# Reading a minibinder's interface with an abasic site processing protein

The target is an abasic site processing protein from the PVC group of bacteria: MCGRYVTPDKEAVLLRWPKIRCDVQTTWQPGTNVAPTRTVPILIQAPDGGLAVQAARWGFIPPWWSKPKPPGLTFNARVEEAATKPMWCDGFRGQRCLLPARGWYEWNNAERILDPAGRDTGQPYFIYQPAEPIMVIAGLWSVRADTGQPSYTSAMLTRAAVPDIAFIHPRMPVVLPMESIAEWLDPATPATRVNEILAMPGAGFAAHPVSPRVNQVRNEGADLMQKVQTPPASLFGPDD

The starting design is a 69-residue helical minibinder: SAEEASRRWHNIIPAYYAFHGLARRFGLDVEEVRRRFAEFAGELLGRPLSPAELQALLDRFEASLRRSQ

The predicted pose of the binder on its target:
């Protein structure tokens, strides 16, 4: 489950896309350990065809949702279902976004370690693209305008992990190449072309183990992305 | 002013995507959506839209699309 990632700050977004449209009141608190329900940056197409950045809740609420409590577990949408599932299909057709990210975390459940509280956990890894200091994750977004101010929500698209990182976790965010982002964001892009873009595998991923301090959502800091050394299995084998 | 521009952007994106959603049902392309959005939204873009104003704008746009068929 792709449930933790690292967001850029507003300055990094503006430097990366100097012409991006950004409302002066669009803000989010950047984080090195961002979990669902947090406010995160999303990129969408502006009415003039260029990029805009918005702040959105990571946790999708479709516009037809009428209950006071948000739907549960709507921060990821499986790419295999997004075009047809009622939760996702309207967003997939006309409200696609990108979630800019410095990288994300996954837990390798085949590697058991102890967290700082002494609890059993899978070994967390930080996963990123060395060539892209800010990568872009394909997503869906929604807006509710019935409360006096627009309220934005988002979900990441997920896919089967590529071979280079599949040893960590069987799923990954759909990471797009920079050259495809304009077509991905354009609400007029035909469904066949959207599916061609989604079929392109991400490439150039690197991953390294990190401290299980990341397991506690309240922990923050650049040290959470820092590589740690895991002990060799032979050092702690049953013959010792 | 920059403050007035910021207030206009606060509502312009939700309105644009609501226009696009309705226009998709009628097969409009992106340039036609932009033209029709400007036609119906221009009188309100100088100030923030209330939810009631946005709904009235969408109702007028939908009626215009139905007459075009």
């Amino acid at each position: 489950m792709c449930g933790r990632y690292v967001t850029p700050d507003k300055e990094a977004v503006l430097l990366r896309w100097p012409k991006i449209r950004c409302d002066v009141q669009t803000t989010w608190q950047p984080g090195t350990n961002v979990a669902p329900t947090r406010t995160v940056p999303i990129l969408i197409q502006a009415p003039d065809g260029g990029l805009a950045v918005q702040a959105a809740r990571w946790g999708f609420i479709p516009p037809w949702w009428s209950k006071p409590k948000p739907p549960g577990l709507t921060f990821n949408a499986r790419v295999e279902e997004a075009a047809t599932k009622p939760m996702w299909c309207d967003g997939f057709r006309g409200q696609r976004c990108l979630l800019p990210a410095r990288g994300w975390y996954e837990w390798n459940n085949a590697e058991r370690i102890l967290d700082p509280a002494g609890r059993d956990t899978g070994q967390p890894y930080f996963i990123y693209q060395p060539a892209e200091p800010i990568m872009v994750i394909a997503g869906l977004w929604s807006v509710r305008a019935d409360t006096g101010q627009p309220s934005y929500t988002s979900a990441m698209l997920t896919r089967a992990a590529v071979p280079d990182i599949a040893f960590i976790h069987p799923r990954m965010p759909v990471v797009l190449p920079m050259e495809s982002i304009a077509e991905w964001l354009d609400p007029a892009t035909p469904a066949t072309r959207v599916n061609e873009i989604l079929a392109m595998p991400g490439a150039g991923f690197a991953a390294h183990p990190v401290s299980p301090r990341v397991n506690q959502v309240r922990n923050e800091g650049a040290d959470l992305m820092q590589k740690v050394q895991t002990p060799p299995a032979s050092l702690f084998g049953p013959d010792d | 002013s920059a403050e007035e521009a910021s207030r206009r952007w606060h509502n312009i994106i939700p309105a644009y995507y609501a226009f696009h959603g309705l226009a998709r049902r009628f097969g409009l392309d992106v340039e036609e959506v932009r033209r029709r959005f400007a036609e119906f939204a221009g009188e309100l873009l100088g100030r923030p839209l209330s939810p009631a104003e946005l709904q009235a704008l969408l109702d007028r746009f939908e009626a215009s699309l139905r007459r075009s068929q």

All structures and outcomes described here are computed predictions, and none has been measured in an experiment.

The binder lays its first helix across a patch of target strands and loops. Binder Trp9 and Tyr16 rest against target Pro47, while binder Ile13, Pro14 and Tyr17 reach the target's Ile44, Val143 and Trp141, respectively. Toward one end of the helix, binder Ser6 hydrogen bonds to target Asp23. Toward the other, binder His20 leans on target Pro187.

Each mutant is compared with the parent sequence, meaning the best design up to that point.

## The binder's tip and a loop

The first swap, S1D, puts an aspartate at the binder's N-terminus, where Ser1 has no lasting contact with the target. Predicted binding is greatly weakened relative to the parent sequence. The mutant has no reliable placement on the target, a result the contacts do not explain, and Ser1 stays.

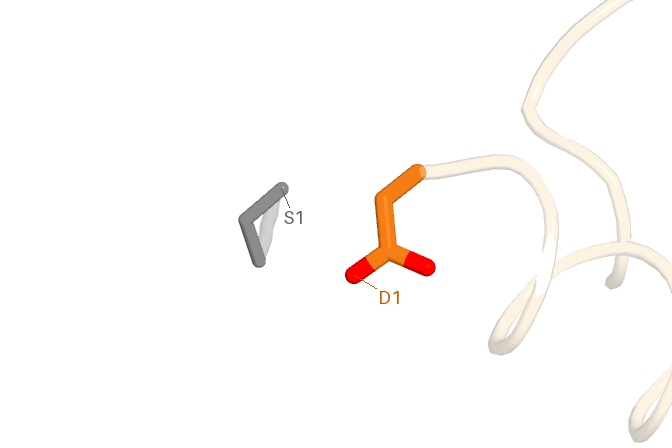
S1D laid onto the parent's pose, with the old side chain gray and the new one orange; target residues, blue in these close-ups, are too distant to appear here. These views use one predicted model apiece and draw its polar contacts as dashes; the discussion ignores those that don't recur across predictions.

E43P replaces a binder loop glutamate that also has no regular partner on the target. This form is expected to grip the target less tightly, and its bound position is uncertain. Proline restricts the backbone and removes an amide hydrogen, so it may disturb the loop's shape. The swap is dropped.

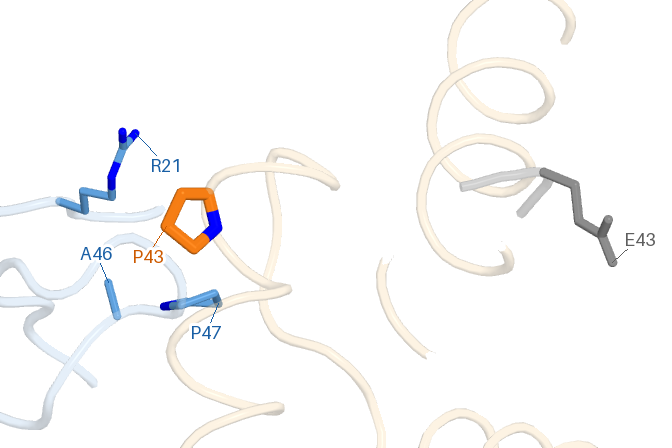
E43P laid onto the parent's pose, with target Arg21, Ala46 and Pro47.

## Along the first helix

P14M changes the binder proline that lies against target Val143 and Pro150. The variant's predicted affinity falls sharply, and no convincing complex emerges. Methionine usually suits a helix better than proline, but that rule is not enough in this sequence, and there are no dependable new contacts to say why. The parent keeps Pro14.

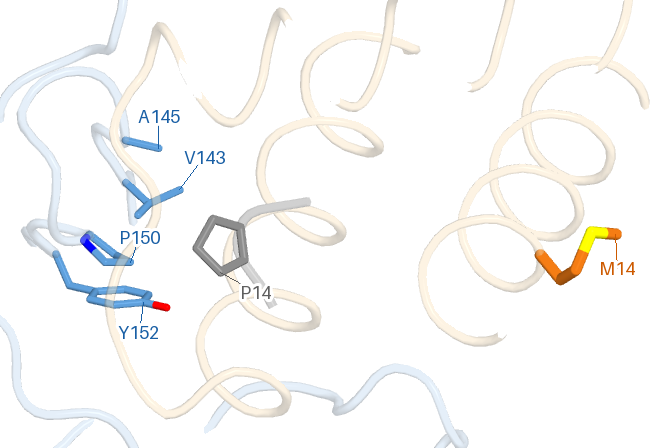
P14M laid onto the parent's pose, beside target Val143, Ala145, Pro150 and Tyr152.

R24N shortens binder Arg24, which grazes target Arg93 and Gly94. The computed result is weaker binding, without a well-defined docking position. Asparagine may be too short to reach this edge of the site, and it is also less comfortable in a helix. Arg24 remains.

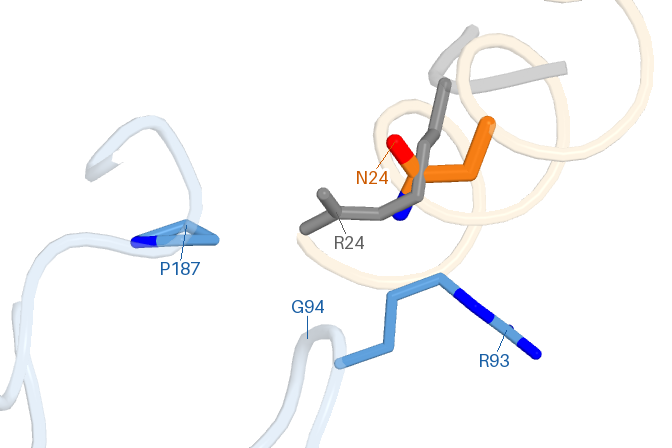
R24N near target Arg93, Gly94 and Pro187.

N11L puts leucine in place of binder Asn11, which only brushes target Pro150. Our model suggests that the swap enhances recognition of the target, and N11L joins the parent sequence.

Leu11 now sits properly against Pro150. Elsewhere, binder Trp9 gains contact with target Asp23 and binder Phe37 with target Pro47, while binder Arg34 loses its hydrogen bond to the Pro47 backbone. Leucine plausibly helps twice, by offering a nonpolar surface to the proline ring and by favoring a helix more than asparagine does.

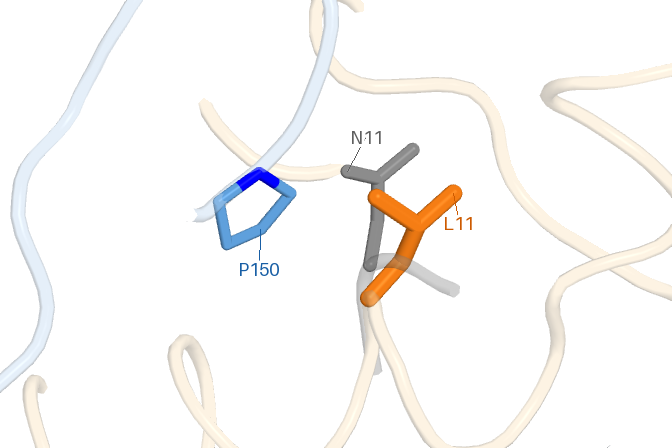
N11L beside target Pro150.

R24E reverses the charge of binder Arg24, which in the new parent lies against target Arg93, one positive group close to another. The prediction is weakened binding relative to the parent. Although opposite charges should attract, Glu24 hardly reaches Arg93. The contact made by arginine's long side chain may be worth more than relief from repulsion, and the swap is set aside.

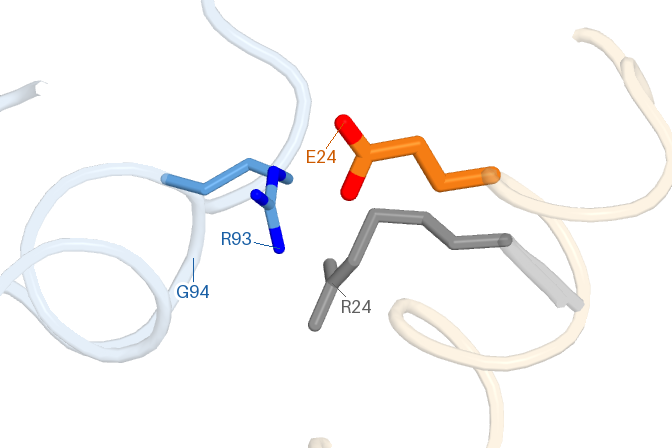
R24E with target Arg93 and Gly94.

I13W enlarges binder Ile13, which meets target Trp141 in the middle of the site. This form is modelled to hold the target far less tightly, and it finds no trustworthy bound arrangement. An indole probably needs more room than this central position offers, keeping the helix from seating. Ile13 is retained.

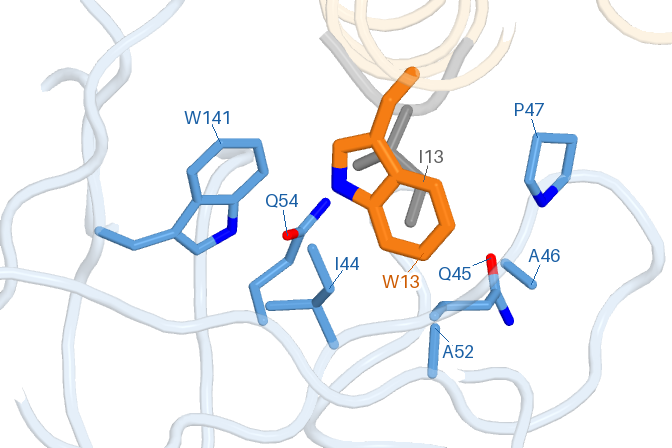
I13W among target Ile44, Gln45, Pro47, Gln54 and Trp141.

H10M replaces binder His10, which touches target Pro150 and makes backbone-mediated hydrogen bonds with target Asp23 and Tyr152. Predicted affinity is roughly maintained. Met10 rests on target Gln149 instead, and binder Phe37 loses touch with target Pro47. The new packing may offset what is lost, but with no clear gain the parent keeps His10.

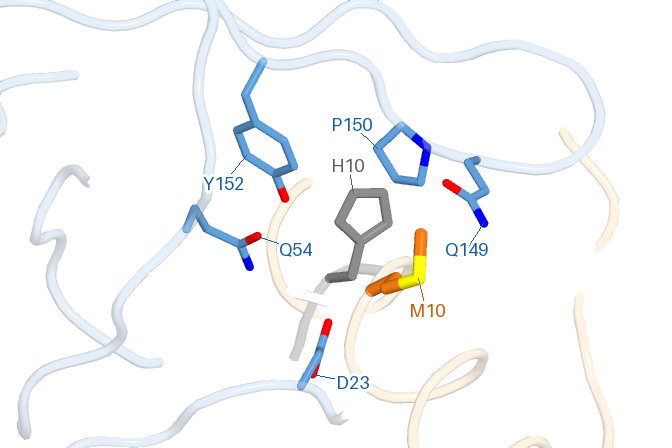
H10M with target Asp23, Gln54, Gln149, Pro150 and Tyr152.

## A loop away from the contact face

P48L changes binder Pro48, a loop residue with no persistent target contact. The calculation gives much tighter binding, and the parent sequence becomes N11L/P48L.

Leu48 makes no steady contact either, and the only other change at the interface is that binder Phe37 leaves target Pro47. The contacts therefore do not account for the gain. One possibility is that freeing the loop backbone lets the binder's helices settle together more favorably.

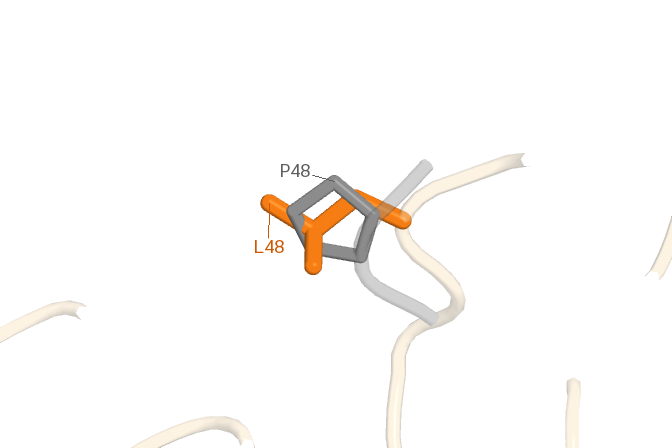
P48L with the old binder laid onto the new pose and no target residue near enough to draw.

## Between two target prolines

Y16W alters binder Tyr16, whose ring contacts target Pro47 and Pro187 and which hydrogen bonds to target Gln45. Our model suggests that this swap severely hinders recognition. Trp16 keeps only the Pro47 contact, and binder Ile13 comes away from target Ile44. Tryptophan is aromatic and can donate a hydrogen bond, but its shape apparently cannot serve the same three partners. Tyr16 stays.

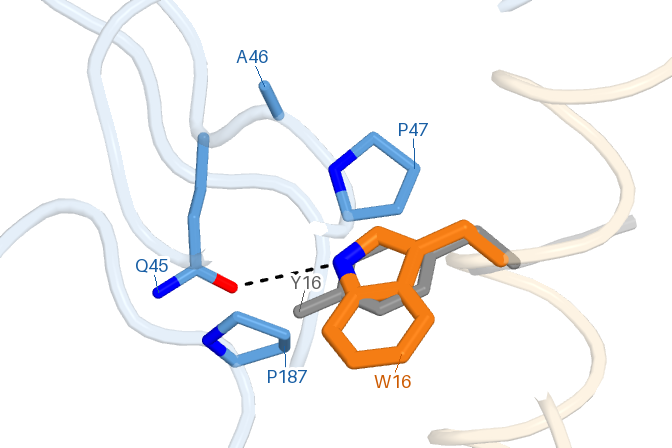
Y16W with target Gln45, Ala46, Pro47 and Pro187.

## The rim of the site

E3Q removes the charge from binder Glu3, which lightly touches target Gln25. Binding is predicted to weaken relative to the parent. Gln3 makes the same glancing contact, while binder Trp9 gains target Cys22 and binder Arg24 hydrogen bonds to the backbone of target Pro187.

Those additions do not explain a loss. A negative charge near the start of a helix often stabilizes it, which may be Glu3's contribution. The swap is not kept.

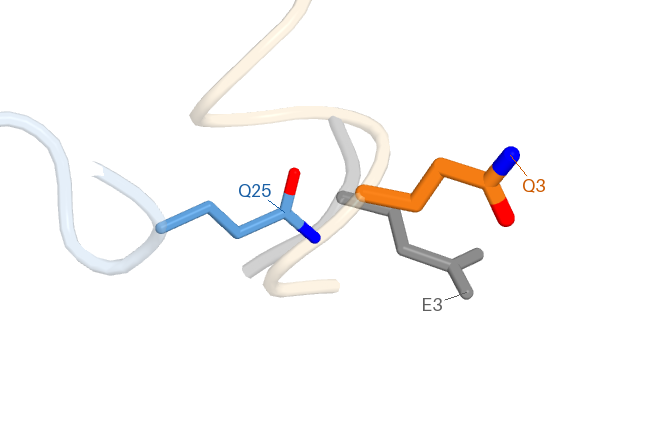
E3Q beside target Gln25.

A52V adds bulk in the binder's third helix, where its Ala52 just reaches target Ala145. The mutant is expected to grip less tightly and is discarded. Despite being larger, Val52 has no stable target contact. Valine branches close to the backbone and favors helices less than alanine, so the cost may lie within the binder.

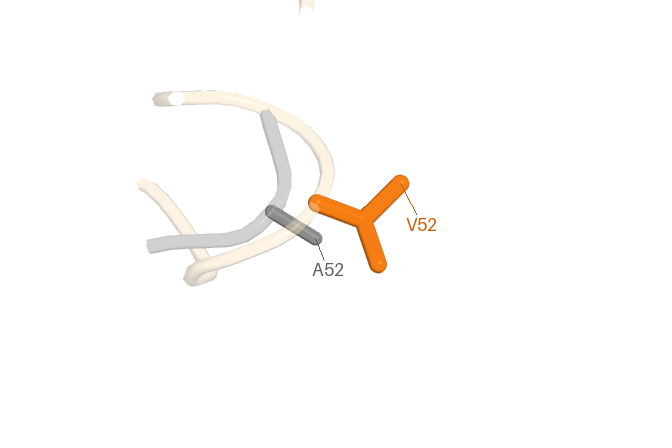
A52V with the old binder laid onto the new pose and no target residue within drawing range.

A5D places a negative charge at binder Ala5, which skims target Asp23. The variant's computed affinity is about the same. Asp5 has no steady partner, and the binder shifts, perhaps to separate the two aspartates.

Binder Trp9 trades target Asp23 for Asp48, binder His10 hydrogen bonds to target Gln54, and binder Leu57 meets target Pro47, while binder Ser6 lets go of target Gln25. Gains and losses seem to balance, and the parent keeps Ala5.

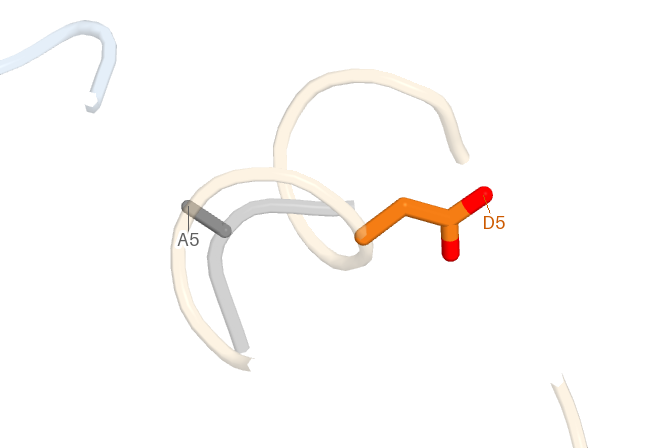
A5D with the old binder laid onto the new pose; no target residue is close enough to show.

## Over target Trp141 and Val143

Y17W replaces binder Tyr17, which hydrogen bonds to the backbone of target Gln45 and nestles against target Gln95, Trp141 and Pro187. The computed outcome is much weaker binding, with no dependable picture of the complex. Tyrosine seems to fit here in both shape and polarity, and a wider ring system without the hydroxyl probably spoils that match. Tyr17 is retained.

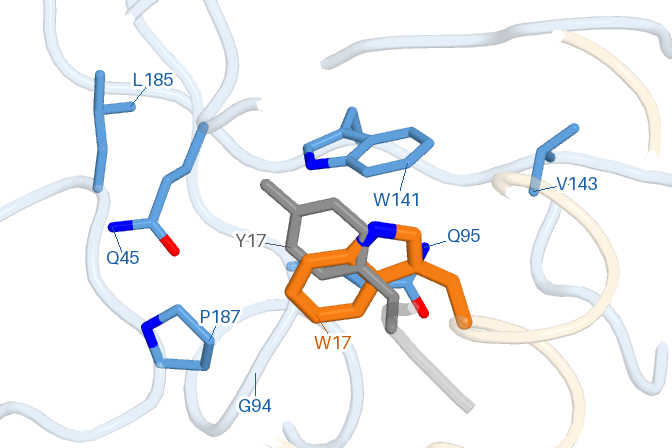
Y17W among target Gln45, Gln95, Trp141, Val143, Leu185 and Pro187.

P14M is now made in the N11L/P48L parent, where binder Pro14 contacts target Val143. Our model suggests that it enhances recognition, and the parent sequence becomes N11L/P14M/P48L. Met14 still lies against Val143, and binder Trp9 gains a contact with target Pro47.

A flexible nonpolar side chain suits a valine partner, and removing proline may make the helix more regular. Yet the same swap is strongly disfavored in the starting design, so any such benefit depends on the surrounding sequence. The two backgrounds differ by both N11L and P48L, and we cannot tell whether one or both make methionine acceptable.

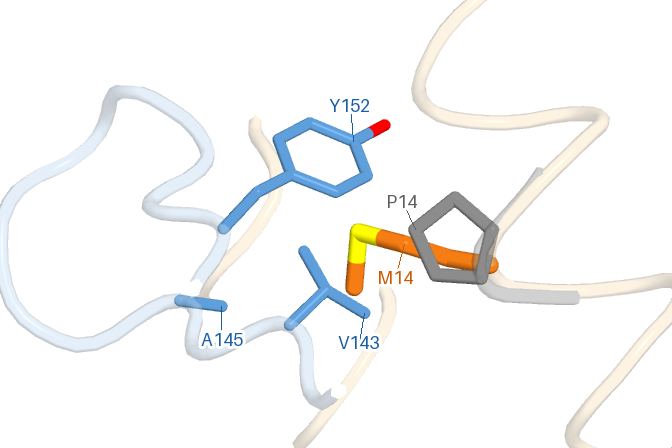
P14M with target Val143, Ala145 and Tyr152.

## Around target Arg93 and Pro187

R24M substitutes a long, neutral side chain for binder Arg24, which rests against target Arg93. Predicted binding is greatly weakened relative to the parent. Met24 makes only faint contact with target Arg93, Gly94 and Pro187, although binder Met14 picks up target Ala145. A flexible chain alone seems insufficient, suggesting that arginine's extra reach or its flat guanidinium group matters. The swap is dropped.

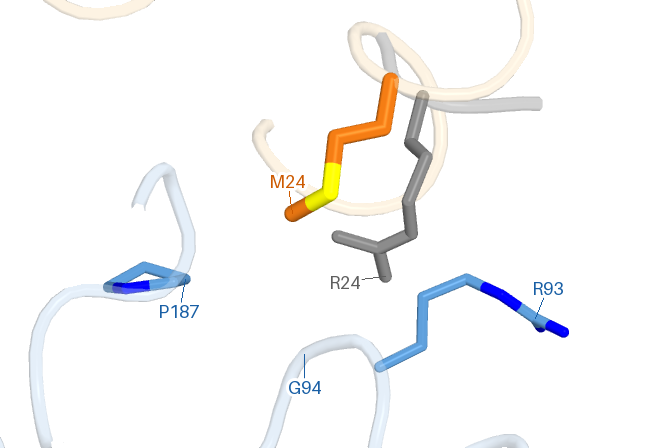
R24M near target Arg93, Gly94 and Pro187.

Y16F removes just the hydroxyl from binder Tyr16, which still hydrogen bonds to target Gln45 and touches target Pro47 and Pro187. This form is predicted to grip far less tightly. Phe16 retains only Pro47, and binder Trp9 loses its own contact with that proline.

New contacts appear between binder Ile13 and target Trp141 and between binder Arg60 and target Asp48, along with a salt bridge from binder Arg67 to target Asp186, but they do not compensate. Both replacements at position 16 lose Gln45 and Pro187, which suggests that the hydroxyl's hydrogen bond holds the ring in place. Tyr16 remains.

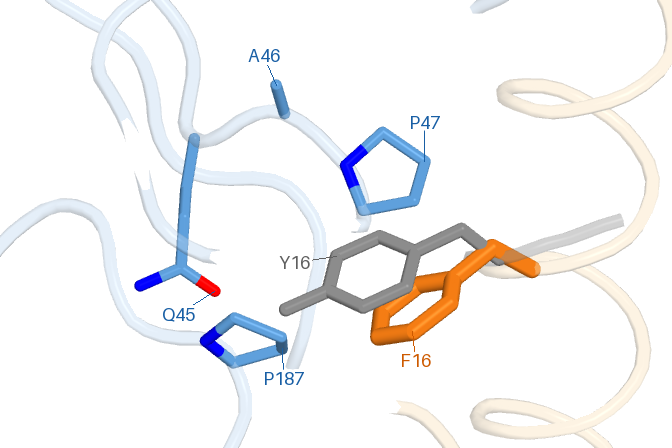
Y16F with target Gln45, Ala46, Pro47 and Pro187.

R24E is repeated in the current parent, with binder Arg24 again lying against target Arg93. The variant's predicted affinity drops steeply, and the swap is rejected. This time Glu24 does form a salt bridge with Arg93. Exposed charge pairs often yield little, because water already solvates both groups well. Since asparagine, methionine and glutamate all fare worse, arginine's size and shape may matter more here than a complementary charge.

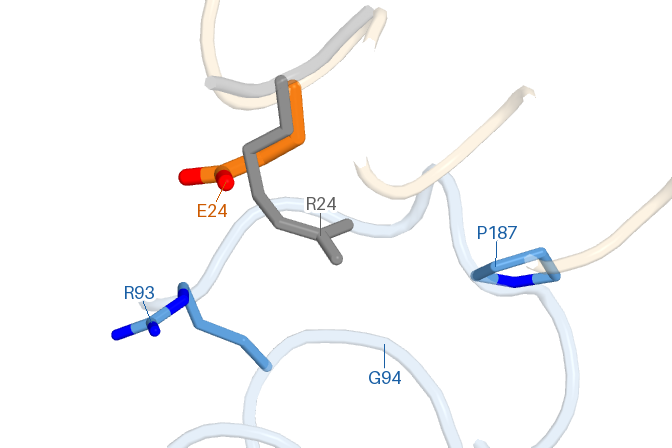
R24E near target Arg93, Gly94 and Pro187.

## What this target wants from a binder

The best design is N11L/P14M/P48L, which is predicted to bind far better than the start and has a confidently modelled interface: SAEEASRRWHLIIMAYYAFHGLARRFGLDVEEVRRRFAEFAGELLGRLLSPAELQALLDRFEASLRRSQ

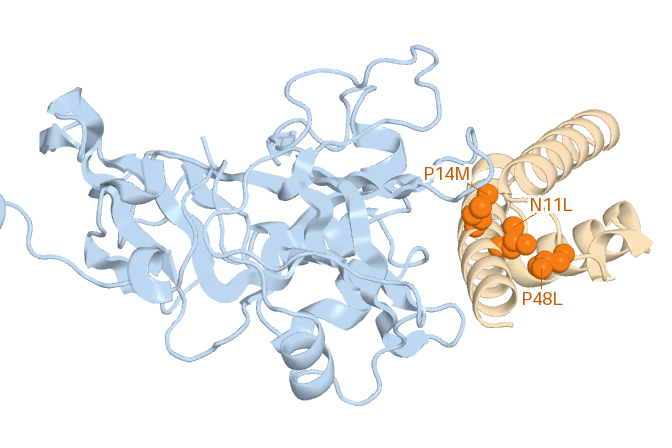
The final complex, with the target pale blue, the binder pale orange and the side chains that differ from the start as orange spheres.

The predictions favor a single helix carrying most of the interface, with nonpolar packing located by a few hydrogen bonds. Binder positions 16 and 17 favor tyrosine, as both hydrogen bond to target Gln45 and lie against target Pro187. Position 13 favors a compact hydrophobic residue, with isoleucine fitting against target Ile44 and Pro47. Binder Trp9 and Ile12 also cover Pro47, binder Ser6 bonds to target Asp23 and Gln25, binder His20 meets Pro187, and binder Pro51 touches target Ala145 and Gly148, though none of these five is tested by a swap.

Near target Pro150, leucine is preferred to asparagine at binder position 11, while position 10 accepts histidine or methionine. Methionine at 14 suits target Val143, but is favored only in the background carrying Leu11 and Leu48. At 24, arginine is preferred to every alternative tried, despite its positive neighbor on the target.

The predictions argue against tryptophan at binder positions 13, 16 and 17, against removing Tyr16's hydroxyl, and against trading Arg24 for a salt bridge. They also call for care away from the contact face, where leucine at 48 is strongly favored and the swaps at 1, 3, 43 and 52 all reduce predicted binding.